Reading a nanobody interface on alkylhydroperoxidase

The nanobody considered here covers a mostly helical surface of an alkylhydroperoxidase from the Terrabacteria group. Separate stretches of the target chain meet there, forming a hydrophobic patch bordered by charged side chains.

Target sequence: MTWVRTLEVDEVAGRLRQVYEAEEARLGFVMEATKALSARPALAEAFDAFTAAVKAASSLTPQERRLISLLVAHRLKSTYCVLVYATDVERDLGGLDRVRSVLEDYRQAGLSPRDVAILDYAIAAAAGHPTEGQVARLRELGLDDGAVIDVAVWANLRAFRSRVYEALGVDTDPFFLEQADLVAAVRPHEEQRA

Starting nanobody: EVQLQASGGGLVQAGGSLRLSCAASRSSSMPALMGWYRQAPGKQRELVASIFFNGKTDYPDSVKGRFAISRDNAENTVYLQMNSLKPEDTAVYYCNTENFFGVEFWGQGTQVTVSS

In silico complex, binder last:
């Protein structure tokens, strides 16, 4: 269970309730990450709105955003986020064995030079250690300043969410944990909180 | 590509029962939602039953109490038990899955014919 109180659908209102209802209709449950900030509804709504605004403004492809999300979550050792994003990326990569290869060593997993350079920079940006050389490499591969900004923002948005969820002890939804092949491909950290 | 194969159809007398099954031939992720639809000649395809991975179900009034959906998450297989069948249940029955993102996959149908 998450370490702080979370609200159920009959306890939330406004935009957060709309998000709950949409997830229930799509999945049959509300994700634990969606509930994580529900005791502070203004913050929960602000997180949702900010993520939506960043997605809408981004020049990155959905595939690029999904790869960044996966690798940043992996480097932060976020069990929750890495399992969710692996489900997201599996289709793009052509299977869970490809996801496993990328998680083991994305530089040697058959990704394009553009994707590798994006991940190099995104991971470093999320860790607080980016270099000017990484930005220069992105420019060589055709990313303009707007795209570099988009990578930096997306990487840190995802790092921020992963860190908050870990800090609150957000449990991984059974939907992901019950998929033995997914868990085997991702090889998540054991629960440090247990 | 995910392939779904529905089976168990056939000819049955009014008041009789049939059990349909559908298994995904390929899946690396568990469907969030599995279901059965039917289409009679000249009509649109309609939902018959749906079930989420956690066992929550939904039925239209026309079959509620007569049909029961179930799923085996380990085998990614969905079943439809059809009881008290009526001639108006005659249709091609299709199974479908939706993944985590709501992307639908459809199987080939199986014919159910209910005679008077």
């Amino acid at each position: 269970m998450t370490w702080v109180r979370t609200l159920e659908v009959d306890e939330v209102a406004g935009r957060l309730r709309q998000v709950y209802e949409a997830e229930e209709a799509r999945l049959g449950f509300v994700m634990e990450a969606t509930k994580a900030l529900s005791a502070r509804p203004a913050l929960a709504e602000a997180f949702d709105a900010f993520t939506a605004a960043v997605k809408a403004a981004s020049s990155l492809t959905p595939q690029e955003r999904r790869l960044i999300s996966l690798l940043v979550a992996h480097r932060l050792k976020s069990t929750y986020c890495v399992l969710v994003y692996a489900t997201d990326v599996e289709r793009d990569l052509g299977g869970l064995d490809r996801v496993r290869s990328v998680l083991e060593d994305y530089r040697q997993a058959g990704l394009s030079p553009r994707d590798v350079a994006i991940l190099d920079y995104a991971i470093a940006a999320a860790a607080g250690h980016p270099t000017e050389g990484q930005v220069a490499r992105l420019r060589e591969l055709g990313l303009d300043d707007g795209a570099v900004i988009d990578v930096a923002v997306w990487a840190n948005l995802r790092a921020f969410r992963s860190r908050v969820y870990e800090a609150l002890g957000v449990d991984t939804d059974p939907f992901f944990l019950e998929q033995a092949d997914l868990v085997a491909a991702v090889r998540p950290h054991e629960e440090q909180r247990a | 590509e995910v392939q779904l194969q529905a089976s168990g159809g056939g000819l049955v007398q009014a008041g009789g029962s049939l059990r349909l099954s559908c298994a995904a031939s390929r899946s690396s992720s568990m469907p969030a939602l599995m279901g059965w639809y039917r289409q009679a000649p000249g009509k649109q395809r309609e939902l018959v039953a749906s079930i989420f991975f956690n066992g929550k179900t939904d039925y239209p009034d026309s079959v509620k109490g007569r049909f029961a959906i179930s799923r085996d998450n380990a085998e990614n297989t969905v079943y439809l038990q059809m009881n008290s069948l009526k001639p108006e249940d005659t249709a091609v029955y299709y199974c479908n899955t939706e993944n985590f993102f709501g992307v639908e996959f459809w199987g080939q149908g199986t014919q159910v014919t209910v005679s008077s």

Every structure and outcome below is a computed prediction, not an experimental measurement. Residues are numbered sequentially along each chain, without an antibody scheme. Substitutions are always in the binder's binding loops, the CDRs, and each mutant is built on and compared with the working design, the best so far.

What does S28→F/S29→K/A32→M do in CDR1? It is predicted to be harmful. Binder S28 had hydrogen-bonded to target E90, binder S29 made little contact, and A32 rested against target L27 and F175. The mutant cannot be placed reliably, so the loss of the S28 hydroxyl is only one possible cause. The starting design stays.

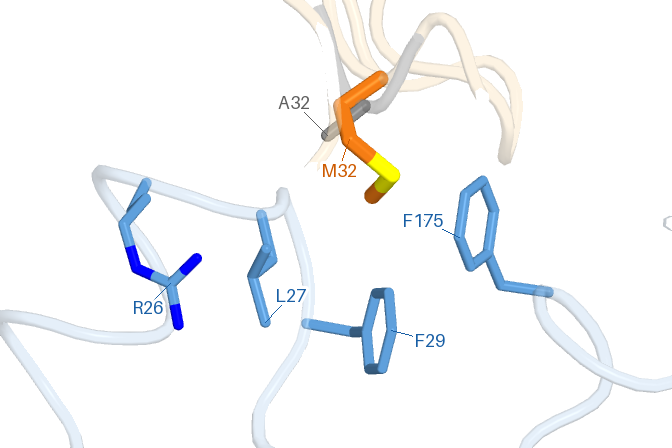
A32→M is shown near target L27, F29 and F175, with the old side chain gray, the new one orange and target residues blue. In every panel, a dashed line is a polar contact in that particular model; the discussion ignores those that don't recur across predictions.

How about A32→H/F101→V, in CDR1 and CDR3? The pair is predicted to be very harmful and is dropped. No dependable pose emerges, but histidine brings polarity beside target L27 and F175, while valine shrinks a side chain that lay against target T87 and D88.

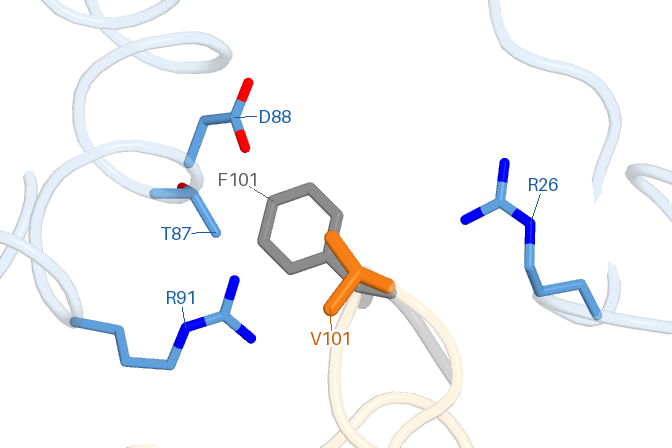
F101→V is overlaid on the earlier pose, near target T87, D88 and R91.

Can leucine serve in CDR1 and CDR2, as P31→L/F53→L? This is predicted to be very harmful, so neither is kept. Binder P31 only grazed target F175, whereas F53 pressed against target F29 and F175. The new contacts are uncertain; proline's stiffness or the aromatic packing may be missed.

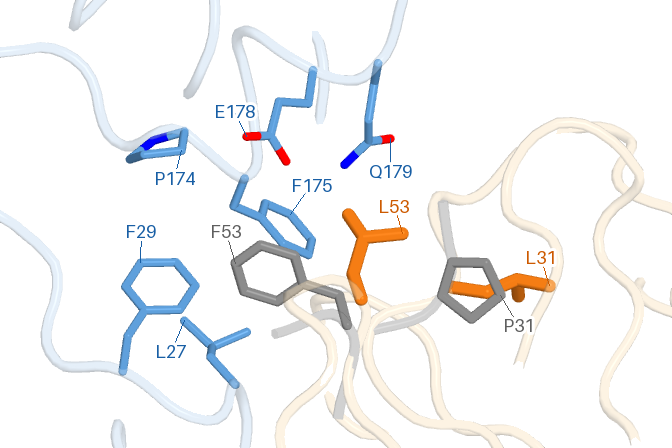
P31→L and F53→L appear with target F29, F175 and Q179.

What if CDR2 and CDR3 take F52→I/F100→L? The prediction is again very harmful, and the rings stay. Binder F52 covered target L27 and G28, and F100 nestled among target L27, M31, V84, T87, F175 and F176. Smaller aliphatic groups may fill these spaces poorly, though no trustworthy pose confirms it.

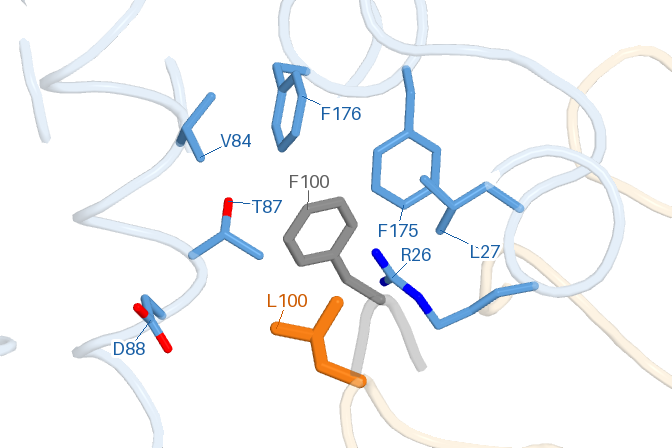
F100→L is laid onto the earlier pose, among target L27, V84, F175 and F176.

How does S28→T/M30→I/N54→G fare, across CDR1 and CDR2? Predicted to be very harmful, it is set aside. Binder S28 bonded to target E90, M30 lay on target F175 and Q179, and N54 bonded to the backbone of target G28. With the mutant's placement unresolved, added branching and the missing amide are both suspects.

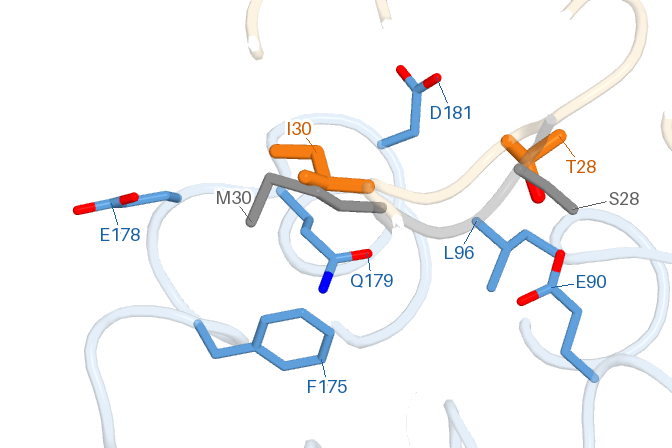
S28→T and M30→I are overlaid on the earlier pose, beside target E90, F175 and Q179.

And S28→E/M30→A/F53→Y, in the same loops? This too is predicted to be very harmful and goes no further. Glutamate could repel target E90, alanine gives up methionine's reach toward target F175, and tyrosine adds a hydroxyl near target F29. Without a reliable structure, these remain inferences.

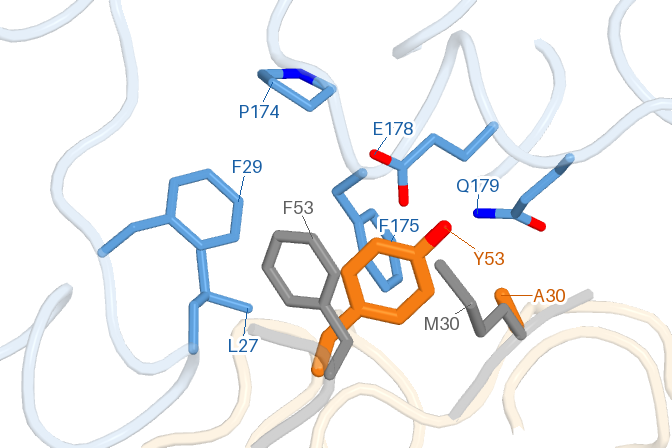
M30→A and F53→Y are drawn on the earlier pose, with target F29, F175 and Q179.

What happens with larger side chains, S28→R/F52→W? They are predicted to be very harmful and are discarded. Arginine might have paired with target E90, but no convincing complex forms in the model. Tryptophan may be too bulky for the spot against target L27 and G28.

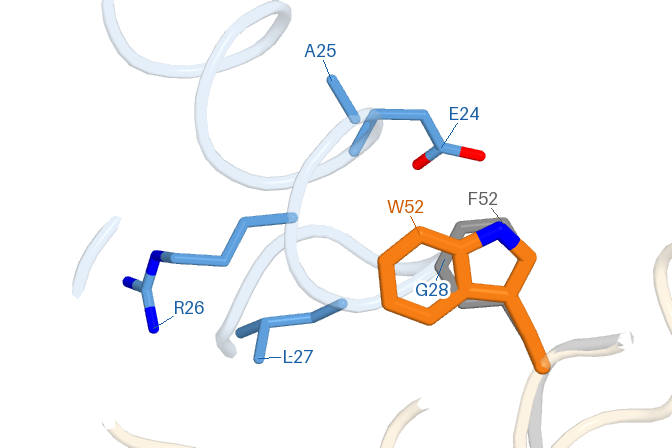
F52→W is superimposed on the earlier pose, next to target R26, L27 and G28.

Where does M30→A/F101→H lead? It is predicted to be very harmful, leaving the starting design in place. Binder M30 had covered target F175 and Q179, and F101 target T87 and D88. Both substitutions reduce hydrophobic surface, a plausible cost, although the new arrangement is unclear.

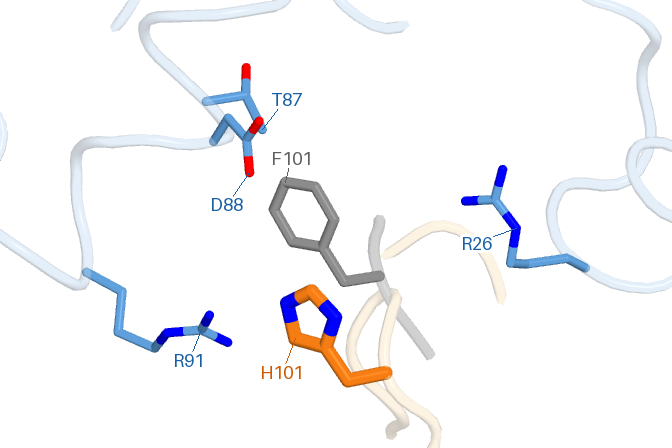
F101→H is set on the earlier pose, by target T87, D88 and R91.

What of M30→Y/F100→Y/F101→D? This mutant is predicted to be helpful and becomes the working design. Binder Y30 keeps methionine's contacts and also reaches target E178, hydrogen-bonding to its backbone. Y100 holds the same contacts as phenylalanine, including a bond from its own backbone to target R26. D101 trades packing against target T87 and D88 for a salt bridge with target R91. The added polar contacts may explain the gain, but no single substitution can claim it.

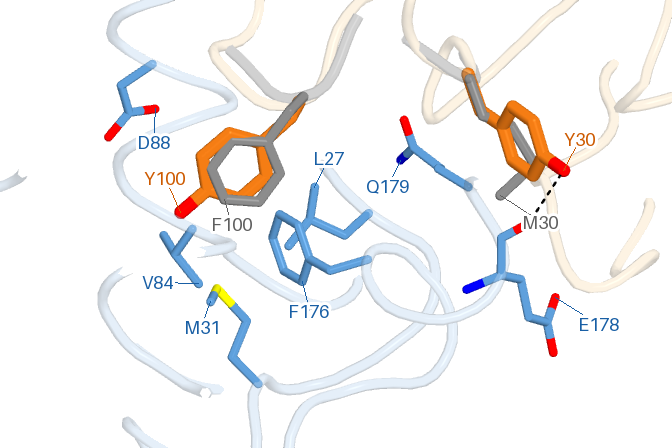
M30→Y and F100→Y appear with target L27, V84, E178 and Q179.

What follows from F52→Y/Y100→D? The pair is predicted to be very harmful and is not retained. Binder F52 ran along target A25 through G28, and Y100 filled the hydrophobic pocket. The mutant has no credible pose, but burying a charge in place of that ring would probably be costly.

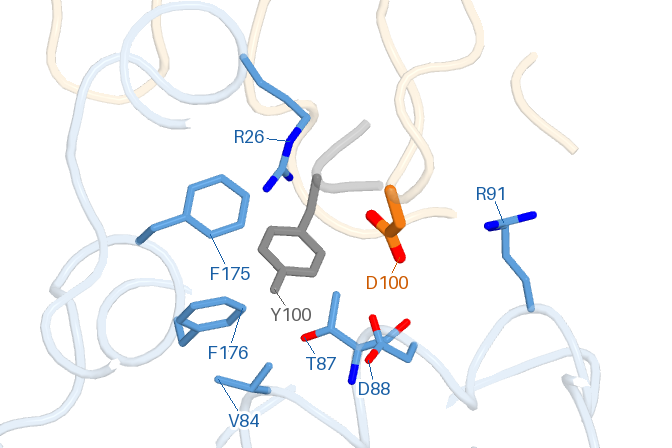
Y100→D is overlaid on the earlier pose, near target V84, D88 and F175.

How do tyrosines in CDR2 and CDR3 fare, as K56→Y/V103→Y? They are predicted to be very harmful, so the working design stands. Binder K56 formed a salt bridge with target E24 and bonded to the backbone of target G28, while V103 merely brushed target R91. Losing the charge may matter, though the new contacts cannot be read.

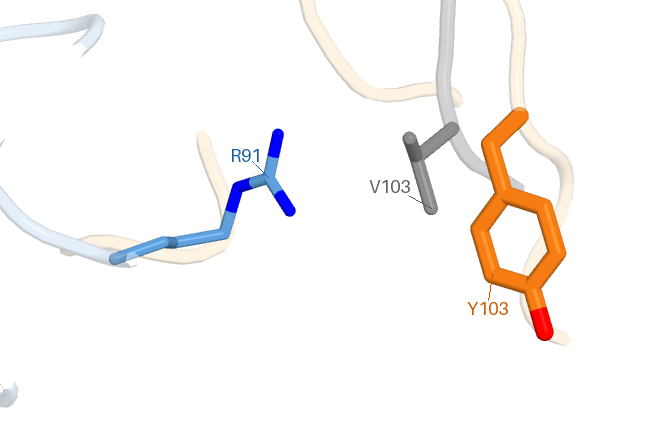
V103→Y is drawn on the earlier pose, beside target R91.

What comes of Y30→T/F53→I? This is predicted to be very harmful and is left behind. Both binder rings had touched target F175, with Y30 also reaching target E178 and Q179. Short, branched replacements may not span that surface, but their placement is uncertain.

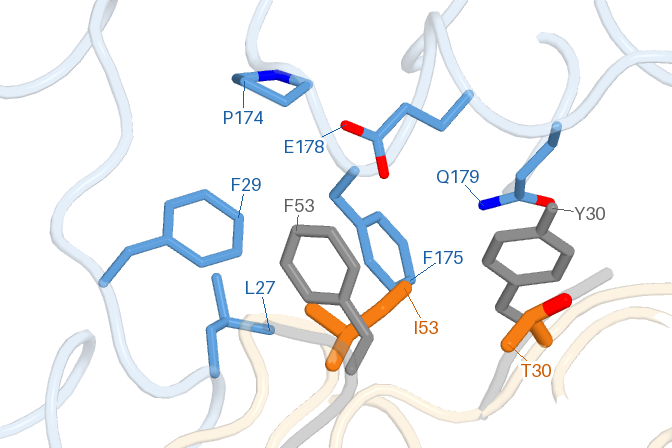
Y30→T and F53→I are laid onto the earlier pose, with target F29, F175 and E178.

What about the conservative pair K56→R/Y100→F? It is predicted to be very harmful and is rejected. Arginine retains the charge that paired with target E24, and phenylalanine occupied the pocket earlier. The old contacts do not explain this result, and there is no reliable new pose to consult.

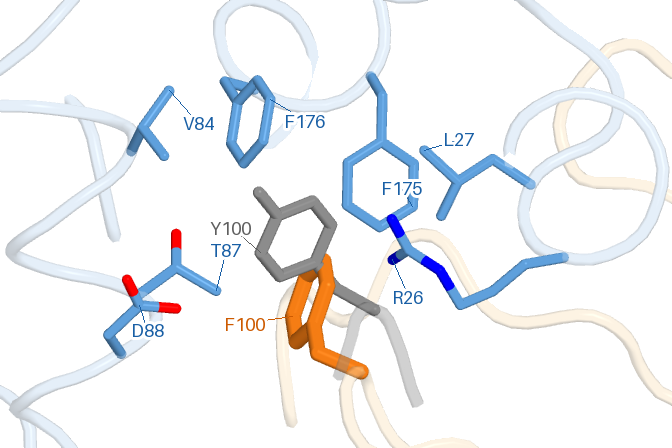
Y100→F is superimposed on the earlier pose, among target L27, V84 and F176.

And at the same positions, K56→Y/Y100→S? Also predicted to be very harmful, this mutant is dropped. It removes both the charge facing target E24 and the ring against target V84 and F175. Either loss could account for its unsettled placement.

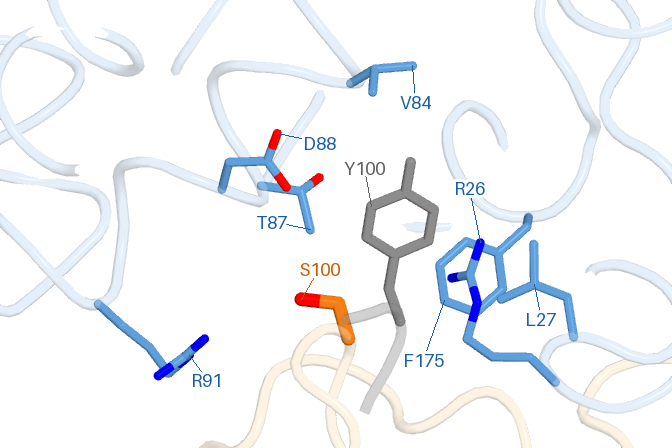
Y100→S is set on the earlier pose, near target V84, T87 and F175.

How does Y30→N/Y100→F compare? It is predicted to be helpful, and both substitutions carry forward. Binder N30 gives up target F175 and E178 but keeps its backbone bond to target Q179. F100 retains the pocket contacts and adds target D88. Elsewhere, binder S29 gains a hydrogen bond to target E90, and F53 now meets target Q179, so the loops may have settled differently. The result casts suspicion on K56→R in the earlier conservative pair, although position 30 differs too.

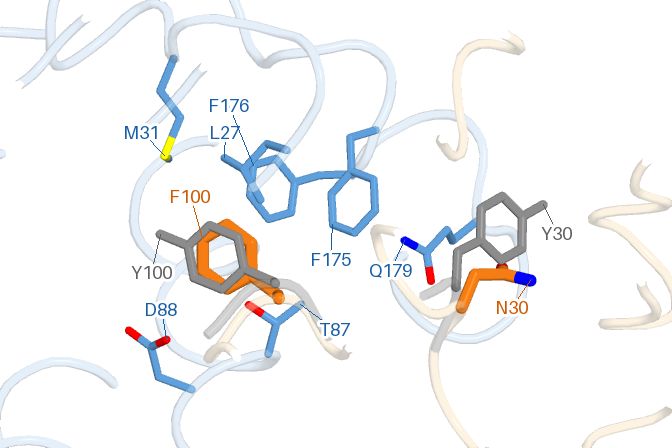
Y30→N and Y100→F appear with target D88, F175 and Q179.

What does the more hydrophobic N30→F/A32→M/N54→I bring? It is predicted to be very harmful and is not adopted. Binder F30 adds contact with target F175 and E178, and M32 extends beyond target F175 to target L27 and F29. I54 lies against target G28 and F29 but loses asparagine's hydrogen bond. The bond from binder S29 to target E90 also goes, as does the contact of binder F53 with target Q179. Extra packing apparently fails to offset these losses, or it crowds the loops.

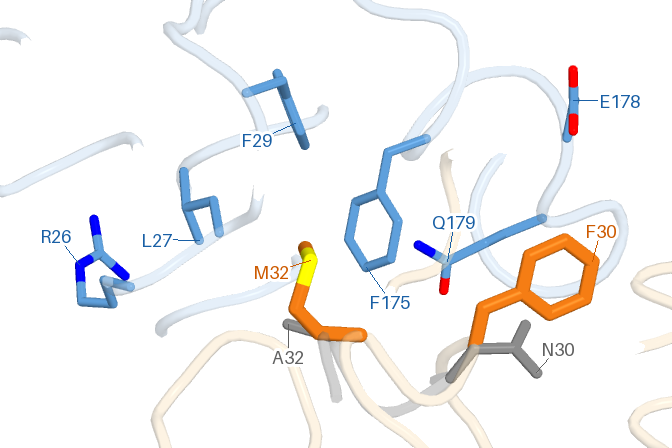
N30→F and A32→M are shown with target L27, F29, F175 and E178.

And N30→M/A32→I, within CDR1? The pair is predicted to be helpful and enters the working design. Binder M30 regains target F175 while keeping the backbone bond to target Q179. I32 touches target L27 as well as F175, where alanine had been reaching only the latter. Binder F53 shifts from target E178 and Q179 to target F29. Together, the substitutions seem to cover the hydrophobic patch more snugly.

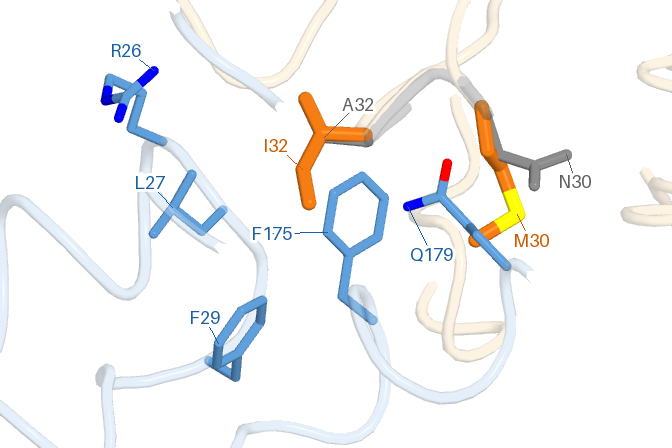
N30→M and A32→I are shown with target L27, F175 and Q179.

That mutant ranks highest in the series, far above the start, and its interface is predicted with confidence. Its net differences from the start are A32→I/F101→D.

Final nanobody: EVQLQASGGGLVQAGGSLRLSCAASRSSSMPILMGWYRQAPGKQRELVASIFFNGKTDYPDSVKGRFAISRDNAENTVYLQMNSLKPEDTAVYYCNTENFDGVEFWGQGTQVTVSS

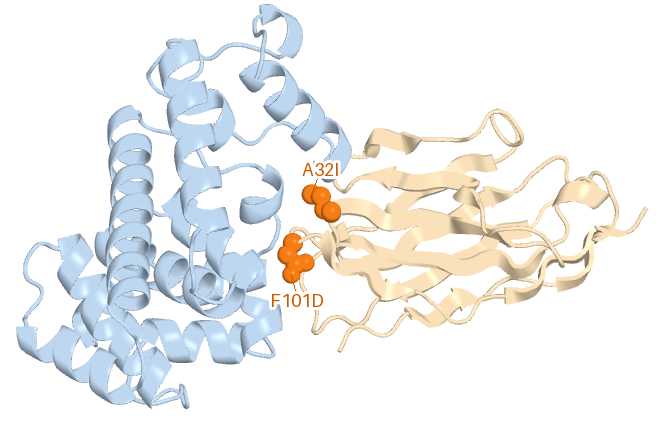
The whole final complex shows the target in pale blue and the binder in pale orange, with side chains that differ from the start as orange spheres.

So what does this target want from a binder? At the center, the predictions favor phenylalanine or tyrosine at binder position 100, in the pocket lined by target L27, M31, V84, T87, F175 and F176. Around it they favor binder F52 and F53, with isoleucine at 32 alongside methionine at 30. Position 30 also accommodates tyrosine or asparagine, each keeping the backbone bond to target Q179. At the rim they favor polar partners: binder D101 for target R91, binder K56 for target E24, binder N54 for the backbone of target G28, and binder S29 for target E90.

The predictions disfavor mutants that remove the ring at binder position 100, replace F52, F53, N54 or K56, enlarge S28, or put methionine or histidine at 32. Because these substitutions always came with others, each warning is tentative. The favored pattern is a closely fitted hydrophobic center with its surrounding hydrogen bonds and salt bridges intact.